Target, a Streptomyces YlxR family protein: MSGRTQARARPERTCVGCRERAAKNELLRIVQKGDACVPDLRGTLPGRGAYVHPVPVCLDLAVRRRALVRALRARTQLDTQALTQMVTGDTT

Starting nanobody: QVQLQESGGGLVQPGGSLRLSCAASGSIEEVINYGWYRQTPGNQRELVATINVFGYTKYADSLKGRFTISRENAENTVYLQMNSLKPEDTAIYYCKYLILGESGGIYDYWGQGTQVTVSS

In silico complex, binder last:
């Protein structure tokens, strides 16, 4: 009873970095485009999505543990530079 | 294409405050990160602060909480509030926007710079 103040349950997803559940709108959706991971800010890009907290610690965990490759079911290594740039502004 | 212009720089006494603004003109594009950088003569441009579209902020350690980055979603405007200014903060301050292109590529655009001078 007390947990249903909204007419519909808020959609939740699991952050592939820290593995904790969060509201979908708190997470960055990531899709595969070719050999790259691209951010999907509007949630409109086709294909399988993976979700991560838009903070460095969760992105780093997702990359180091290869969680993005697994969640996206990619057959190759993925370029994650765009995600790093989005989250941190680093252009290394 | 995006053109950026900083404003709000100038001459200020130590301990004073300034608020920098950066406004974009041109076509609407998907900005994914905003930043402020500064440069003194003979040195490389250094990070001051960044903010992403989810609100995560990053600051250079040397600022000790004196500066605050913020943004205005409706106008693609980013701000830098600078408090407790010191002579070593004297520099040209630049804004930088990171844009996500339609093909998934990321472009960076830099402003022209605004001079901040903190007199001793």

The target site combined a hydrophobic surface (Leu27, Leu28, Val38, Pro39, Leu41, Pro54, Val55), the charged Arg42, and a helix and tail running from Ala82 to Thr91. All structures and binding outcomes here were computed, and none was measured. Numbering is sequential along each chain, without an antibody scheme. Replacements were always in the binder, and the parent sequence means the best design at that point.

## Variant 1: N33E+L98S

CDR1 Asn33 hydrogen-bonded to the target's Met86 backbone and touched Gly89, while CDR3 Leu98 lay against target Gln85 and Gly89. Relative to the starting sequence, N33E+L98S made the predicted interaction much weaker. No reliable pose emerged, and neither replacement could be singled out.

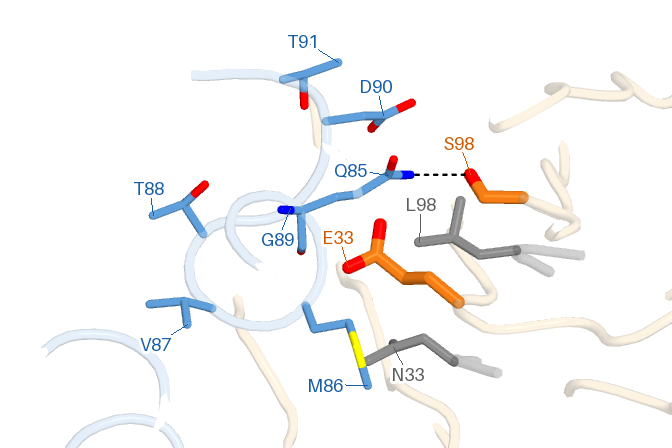
N33E+L98S near target Gln85 to Thr91, with old side chains gray, new ones orange and target residues blue. Throughout, dashed lines are the polar contacts of just the one model drawn; the text counts only contacts that most of the models share.

## Variant 2: K58R+G104L

CDR2 Lys58 formed a salt bridge with target Asp90, and CDR3 Gly104 grazed target Val38. Under K58R+G104L, the modelled interface became stronger, and this became the parent sequence. Arg58 kept the bridge and added packing and a backbone hydrogen bond at target Thr88. Leu104 reached target Lys33, Val38 and Leu45. Either the extra polar anchor or the added hydrophobic surface could have helped.

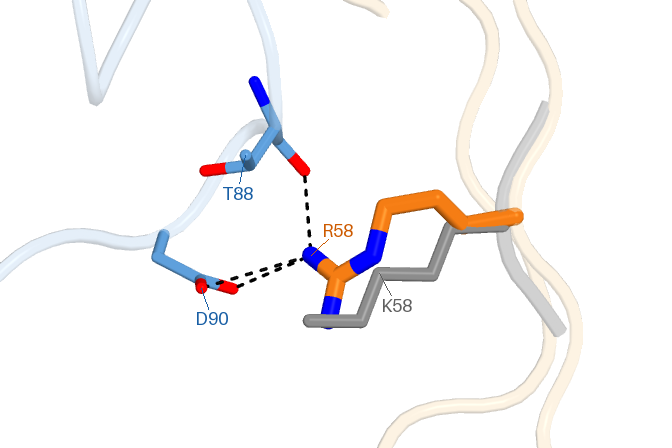
K58R beside target Thr88 and Asp90.

## Variant 3: N33G

This replacement removed the amide that bonded to the target's Met86 backbone. The variant's predicted affinity came out far behind the parent's. Gly33 held no steady contact, and Leu98 left target Gln85, although Asp108 gained a hydrogen bond to target Thr91. The amide probably anchored the binder at the helix end.

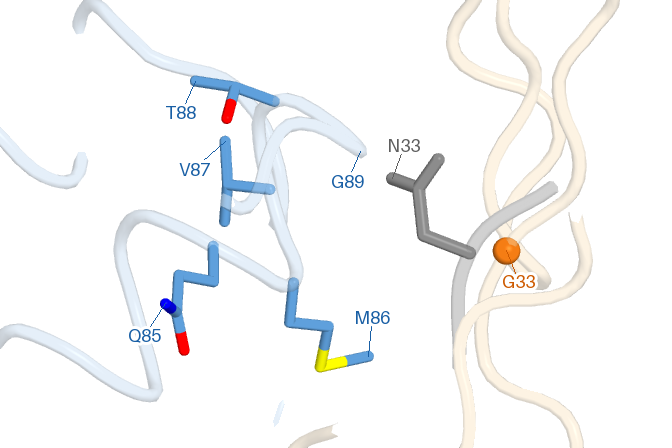
N33G beside target Met86 and Gly89.

## Variant 4: F54W+R58H

CDR2 Phe54 nestled among target Glu26, Leu27, Leu28, Leu41, Pro54 and Met86, and Arg58 held target Thr88 and Asp90. F54W+R58H weakened the predicted interaction greatly. Trp54 lost target Glu26 and Leu27, His58 made no lasting contact, and Val53 and Leu98 also shed contacts. The indole may have fitted poorly, or histidine may have been too short.

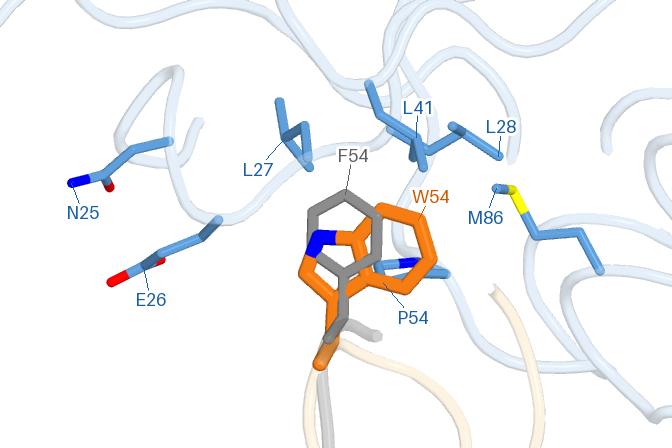
F54W among target Leu27, Leu28, Leu41, Pro54 and Met86.

## Variant 5: D108E

CDR3 Asp108 only brushed target Thr91. With D108E, the computed interface grew stronger, and the replacement was carried forward. Glu108 hydrogen-bonded to that threonine, which suggested that securing the target's tail was useful.

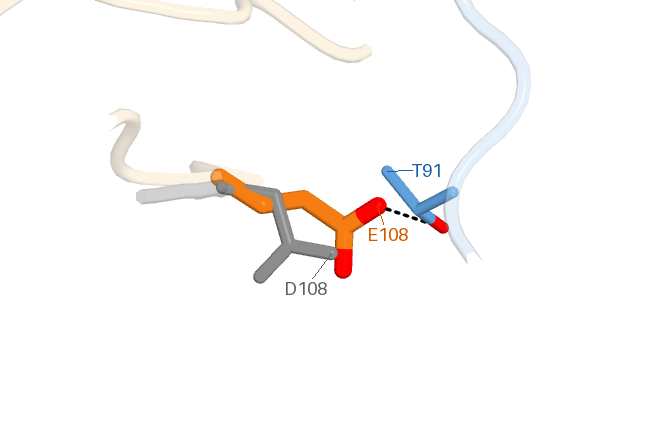
D108E beside target Thr91.

## Variant 6: E29Y+I106L

CDR1 Glu29 skimmed target Arg42, and CDR3 Ile106 rested on target Ala82 and Gln85. Predicted affinity fell far behind the parent's. Tyr29 packed on Arg42 and bonded to it through its own backbone, but Leu106 lost Gln85. Binder Thr50 and Asn52 also lost backbone bonds to target Thr88 and Val87, so the grip along the helix may have shifted.

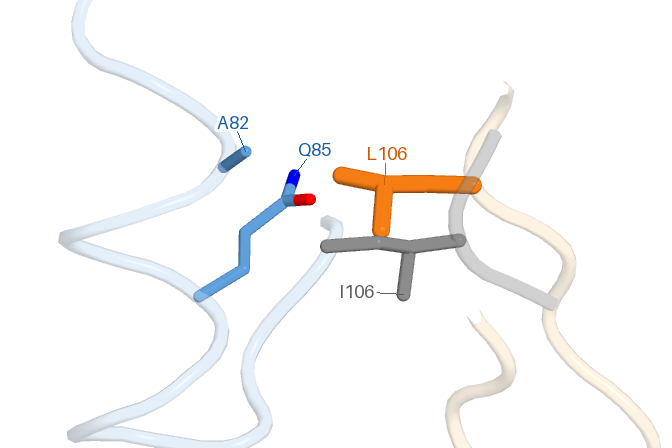
I106L beside target Ala82 and Gln85.

## Variant 7: N52E+F54V+Y56T+S103T

In CDR2, Asn52 bonded to the target's Pro54 and Val87 backbones, Phe54 filled the hydrophobic patch, and Tyr56 covered target Val55 and Pro56. The backbone of CDR3 Ser103 bonded to target Lys33. Together, the replacements made the predicted interaction far weaker. No dependable pose remained, plausibly because an amide and two rings had left CDR2 at once.

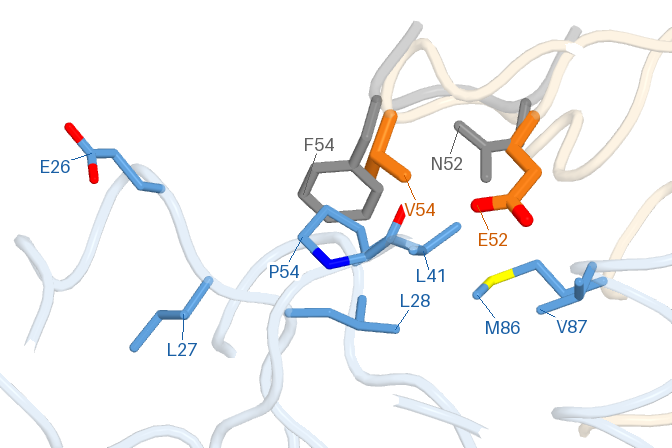
F54V and N52E near target Leu28, Pro54, Met86 and Val87.

## Variant 8: E30D+I32V+V53L+E102R

Glu30 paired with target Arg42 and, like Ile32 and Val53, touched target Leu41. Ile32 also met target Met86, while Glu102 had no steady partner. Under these replacements the modelled interface became stronger, giving a new parent sequence.

Asp30 kept the salt bridge, Val32 touched only Met86, Leu53 spanned Leu41 and Met86, and Arg102 stayed free. Leu100 gained target Leu41 and Glu108 packed on target Thr91, while Asn52, Phe54 and Leu104 gave up some packing. Hydrophobic repacking was a plausible cause, but no replacement was isolated.

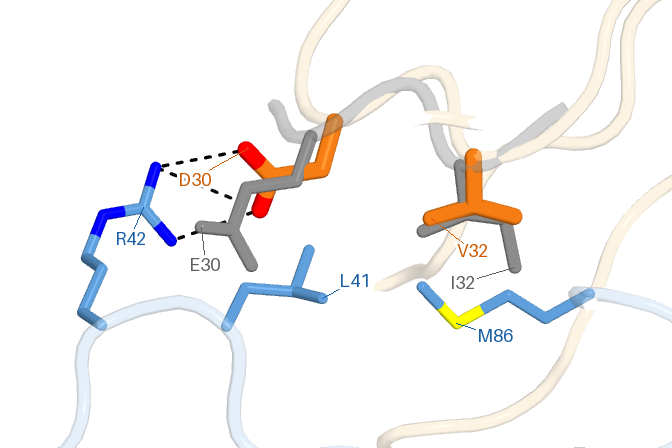
E30D and I32V near target Leu41, Arg42 and Met86.

## Variant 9: F54E

Phe54 now contacted target Glu26, Leu27, Leu28, Pro54 and Met86. The F54E variant's expected affinity came out far behind. Glu54 retained only Pro54. A carboxylate probably suited neither the greasy surface nor the neighboring target Glu26.

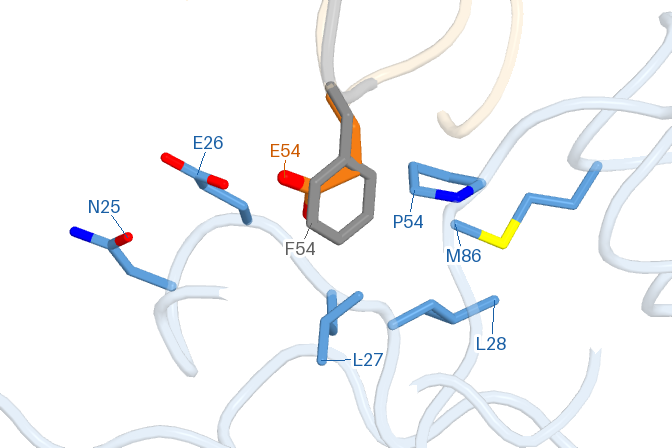
F54E near target Glu26, Leu27, Leu28, Pro54 and Met86.

## Variant 10: N33Y+N52M+R58N+K96L

Asn33, Asn52, Arg58 and Lys96 all bonded to target backbone, at Met86, Pro54 and Val87, Thr88, and Gly89 respectively. Replacing them made the predicted interaction much weaker than the parent's. The complex had no credible pose, consistent with dismantling a hydrogen-bond network.

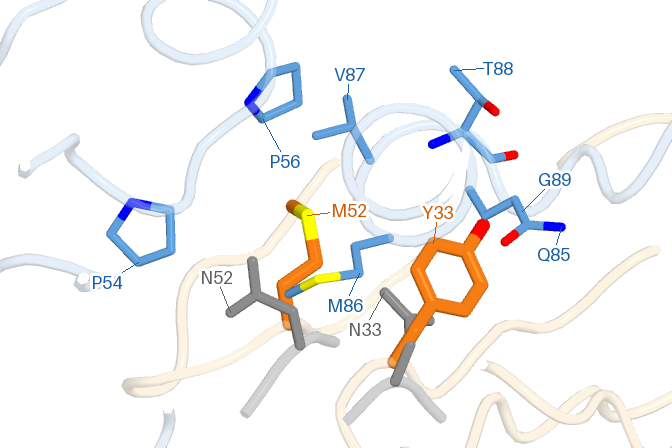
N33Y and N52M near target Pro54, Met86 and Val87.

## Variant 11: Y56L+L104W

Tyr56 lay on target Val55, and Leu104 on target Val38. Under Y56L+L104W, the computed interface became weaker. Leu56 added target Pro56 and Trp104 added target Lys33 and Leu45, but Asn52 lost its bond to target Pro54, and Phe54 left target Glu26 and Leu27. Peripheral gains apparently did not repay disturbing CDR2.

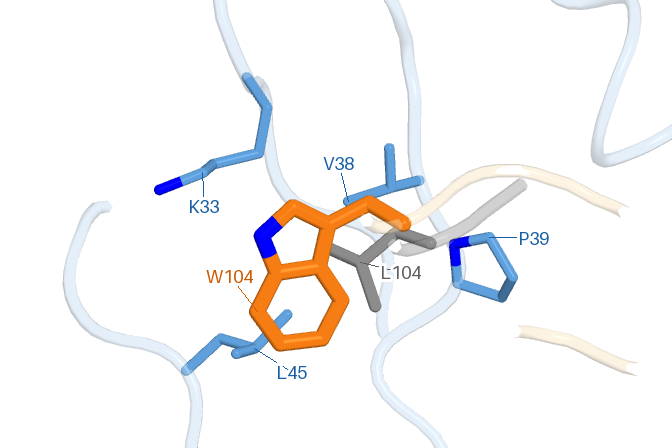
L104W near target Lys33, Val38, Pro39 and Leu45.

## Variant 12: V32S

Val32 sat against target Met86. The predicted affinity of V32S came out behind the parent's. Ser32 kept that contact, so no lost partner explained the result, though a hydroxyl probably suited methionine less well than valine's methyl groups.

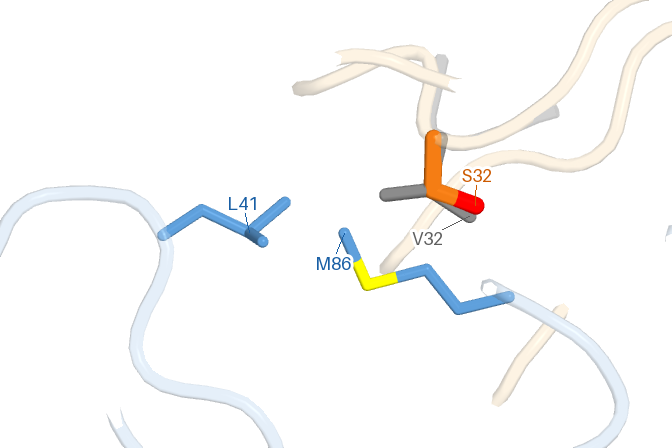
V32S near target Leu41 and Met86.

## Variant 13: Y56H

Tyr56 rested its ring on target Val55. Y56H left the predicted interaction about unchanged, and tyrosine was retained. His56 touched target Val55 and Pro56, so a smaller ring seemed sufficient.

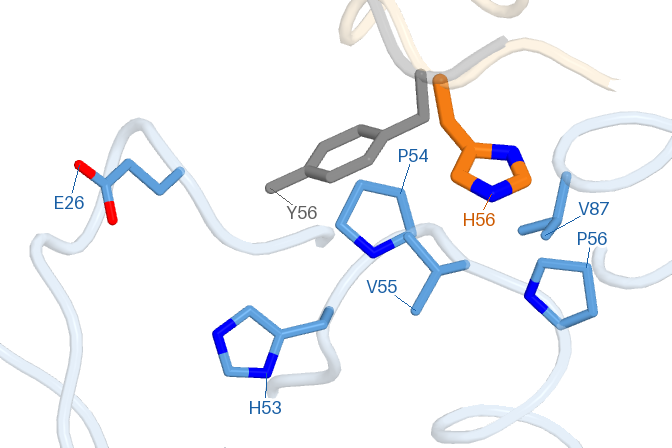
Y56H beside target Val55 and Pro56.

## Variant 14: D30G+V32L

Asp30 touched target Leu41 and paired with Arg42, while Val32 met target Met86. With D30G+V32L, the modelled interface became much weaker. Leu32 reached Leu41 as well as Met86, but Gly30 scarcely met Leu41 and could form no salt bridge. Losing the charge pair was a likely cause, though it was not tested alone.

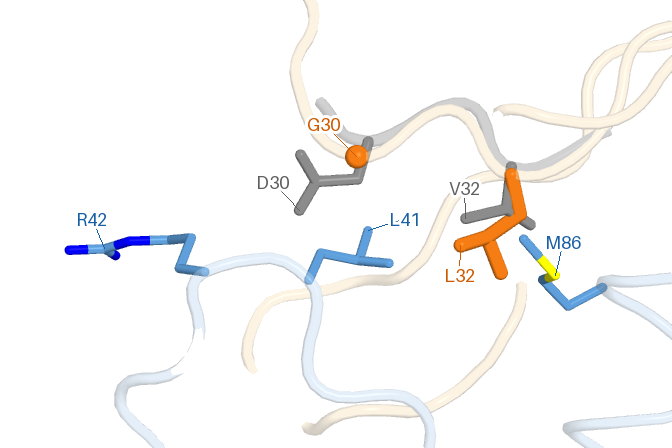
V32L and D30G near target Leu41, Arg42 and Met86.

## Variant 15: N33G

In the current parent, Asn33 still engaged target Met86 and Gly89. Predicted affinity with N33G came out far behind. Gly33 again had no steady partner, Leu98 left target Gln85, and Phe54 left target Glu26 and Leu27. The same result in two backgrounds supported an anchoring role for asparagine.

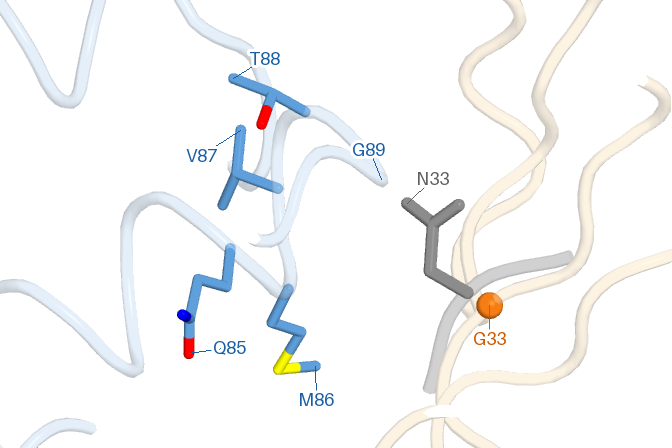
N33G near target Gln85 to Gly89.

## Variant 16: N52Q+Y56R

Asn52 bridged the target's Pro54 and Val87 backbones, and Tyr56 covered target Val55. N52Q+Y56R weakened the predicted interaction sharply. Arg56 kept Val55, but Gln52 bonded only to Pro54, and Arg58 stopped packing on target Thr88. The longer amide may have misfitted the bridge, although arginine could also have contributed.

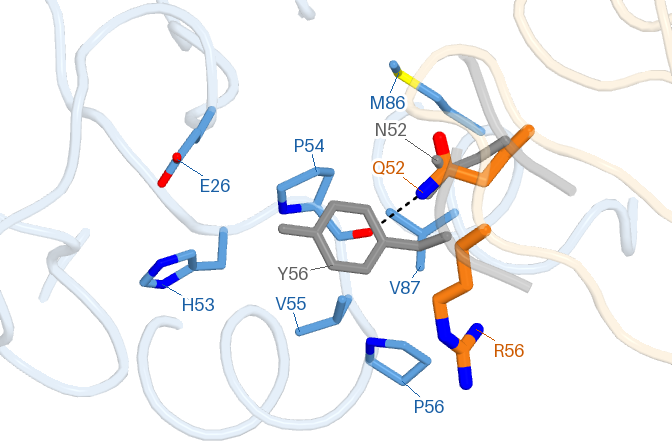
N52Q and Y56R near target Pro54, Val55 and Val87.

## Variant 17: E108T

Glu108 hydrogen-bonded to and packed against target Thr91. Under E108T, the computed interface became neither stronger nor weaker, so glutamate stayed. Thr108 hardly reached Thr91, but binder Lys96 picked up a hydrogen bond to it, perhaps compensating.

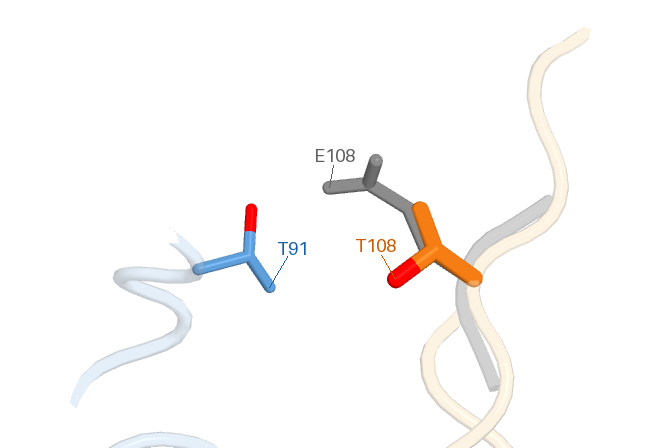
E108T beside target Thr91.

## Variant 18: Y56D

Tyr56 packed against target Val55. The expected affinity of Y56D came out behind the parent's. Asp56 only grazed target Pro54, Val55 and Pro56, and binder Phe54 lost target Glu26 and Leu27. A short, charged side chain probably covered this nonpolar edge less well than a ring.

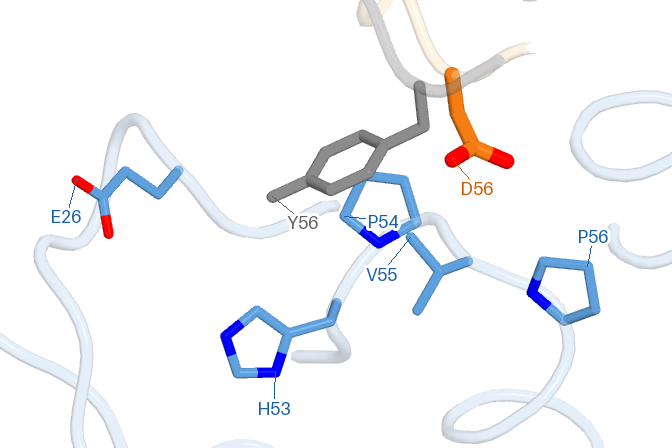
Y56D near target Pro54, Val55 and Pro56.

## Variant 19: L100D

CDR3 Leu100 lay across target Pro39 and Leu41. L100D made the predicted interaction far weaker. Asp100 kept only Leu41, Ser103 and Leu104 lost target Lys33 and Val38, and binder Arg102 came near the like-charged target Arg42. A charge on this hydrophobic surface probably displaced the loop.

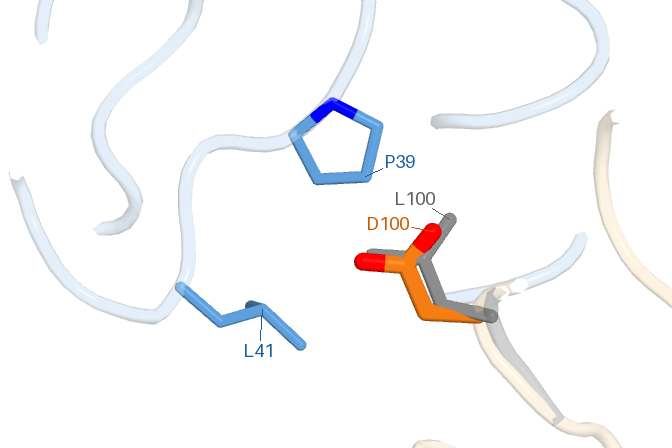
L100D beside target Pro39 and Leu41.

## Final design

Variant 8 was the best overall, carrying E30D+I32V+V53L+K58R+E102R+G104L+D108E. Its interface was confidently modelled, with predicted binding far stronger than at the start.

Final sequence: QVQLQESGGGLVQPGGSLRLSCAASGSIEDVVNYGWYRQTPGNQRELVATINLFGYTRYADSLKGRFTISRENAENTVYLQMNSLKPEDTAIYYCKYLILGRSLGIYEYWGQGTQVTVSS

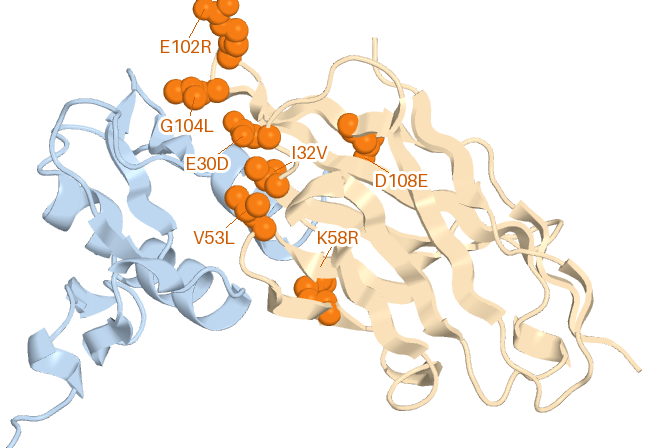
The final complex, with the target pale blue, the binder pale orange and changed side chains as orange spheres.

## What the target favored

The predictions favored a hydrophobic core combined with hydrogen bonds to exposed target backbone. The clearest single-position evidence supported binder Asn33 at the Met86 backbone, Phe54 on the target's Leu27, Leu28 and Pro54, and Leu100 on its Pro39 and Leu41. Binder position 32 preferred valine to serine, and position 56 accepted a tyrosine or histidine ring. A hydrogen bond to target Thr91 appeared useful, whether from Glu108 or Lys96.

Combined replacements gave less direct support for keeping the binder's backbone-binding Asn52, Arg58 and Lys96, an acid at position 30 facing target Arg42, and aliphatic side chains at 53, 98, 104 and 106.

The predictions disfavored glycine at binder position 33, acids at 54, 56 and 100, and changes that gained peripheral contacts while loosening the backbone bonds of CDR2.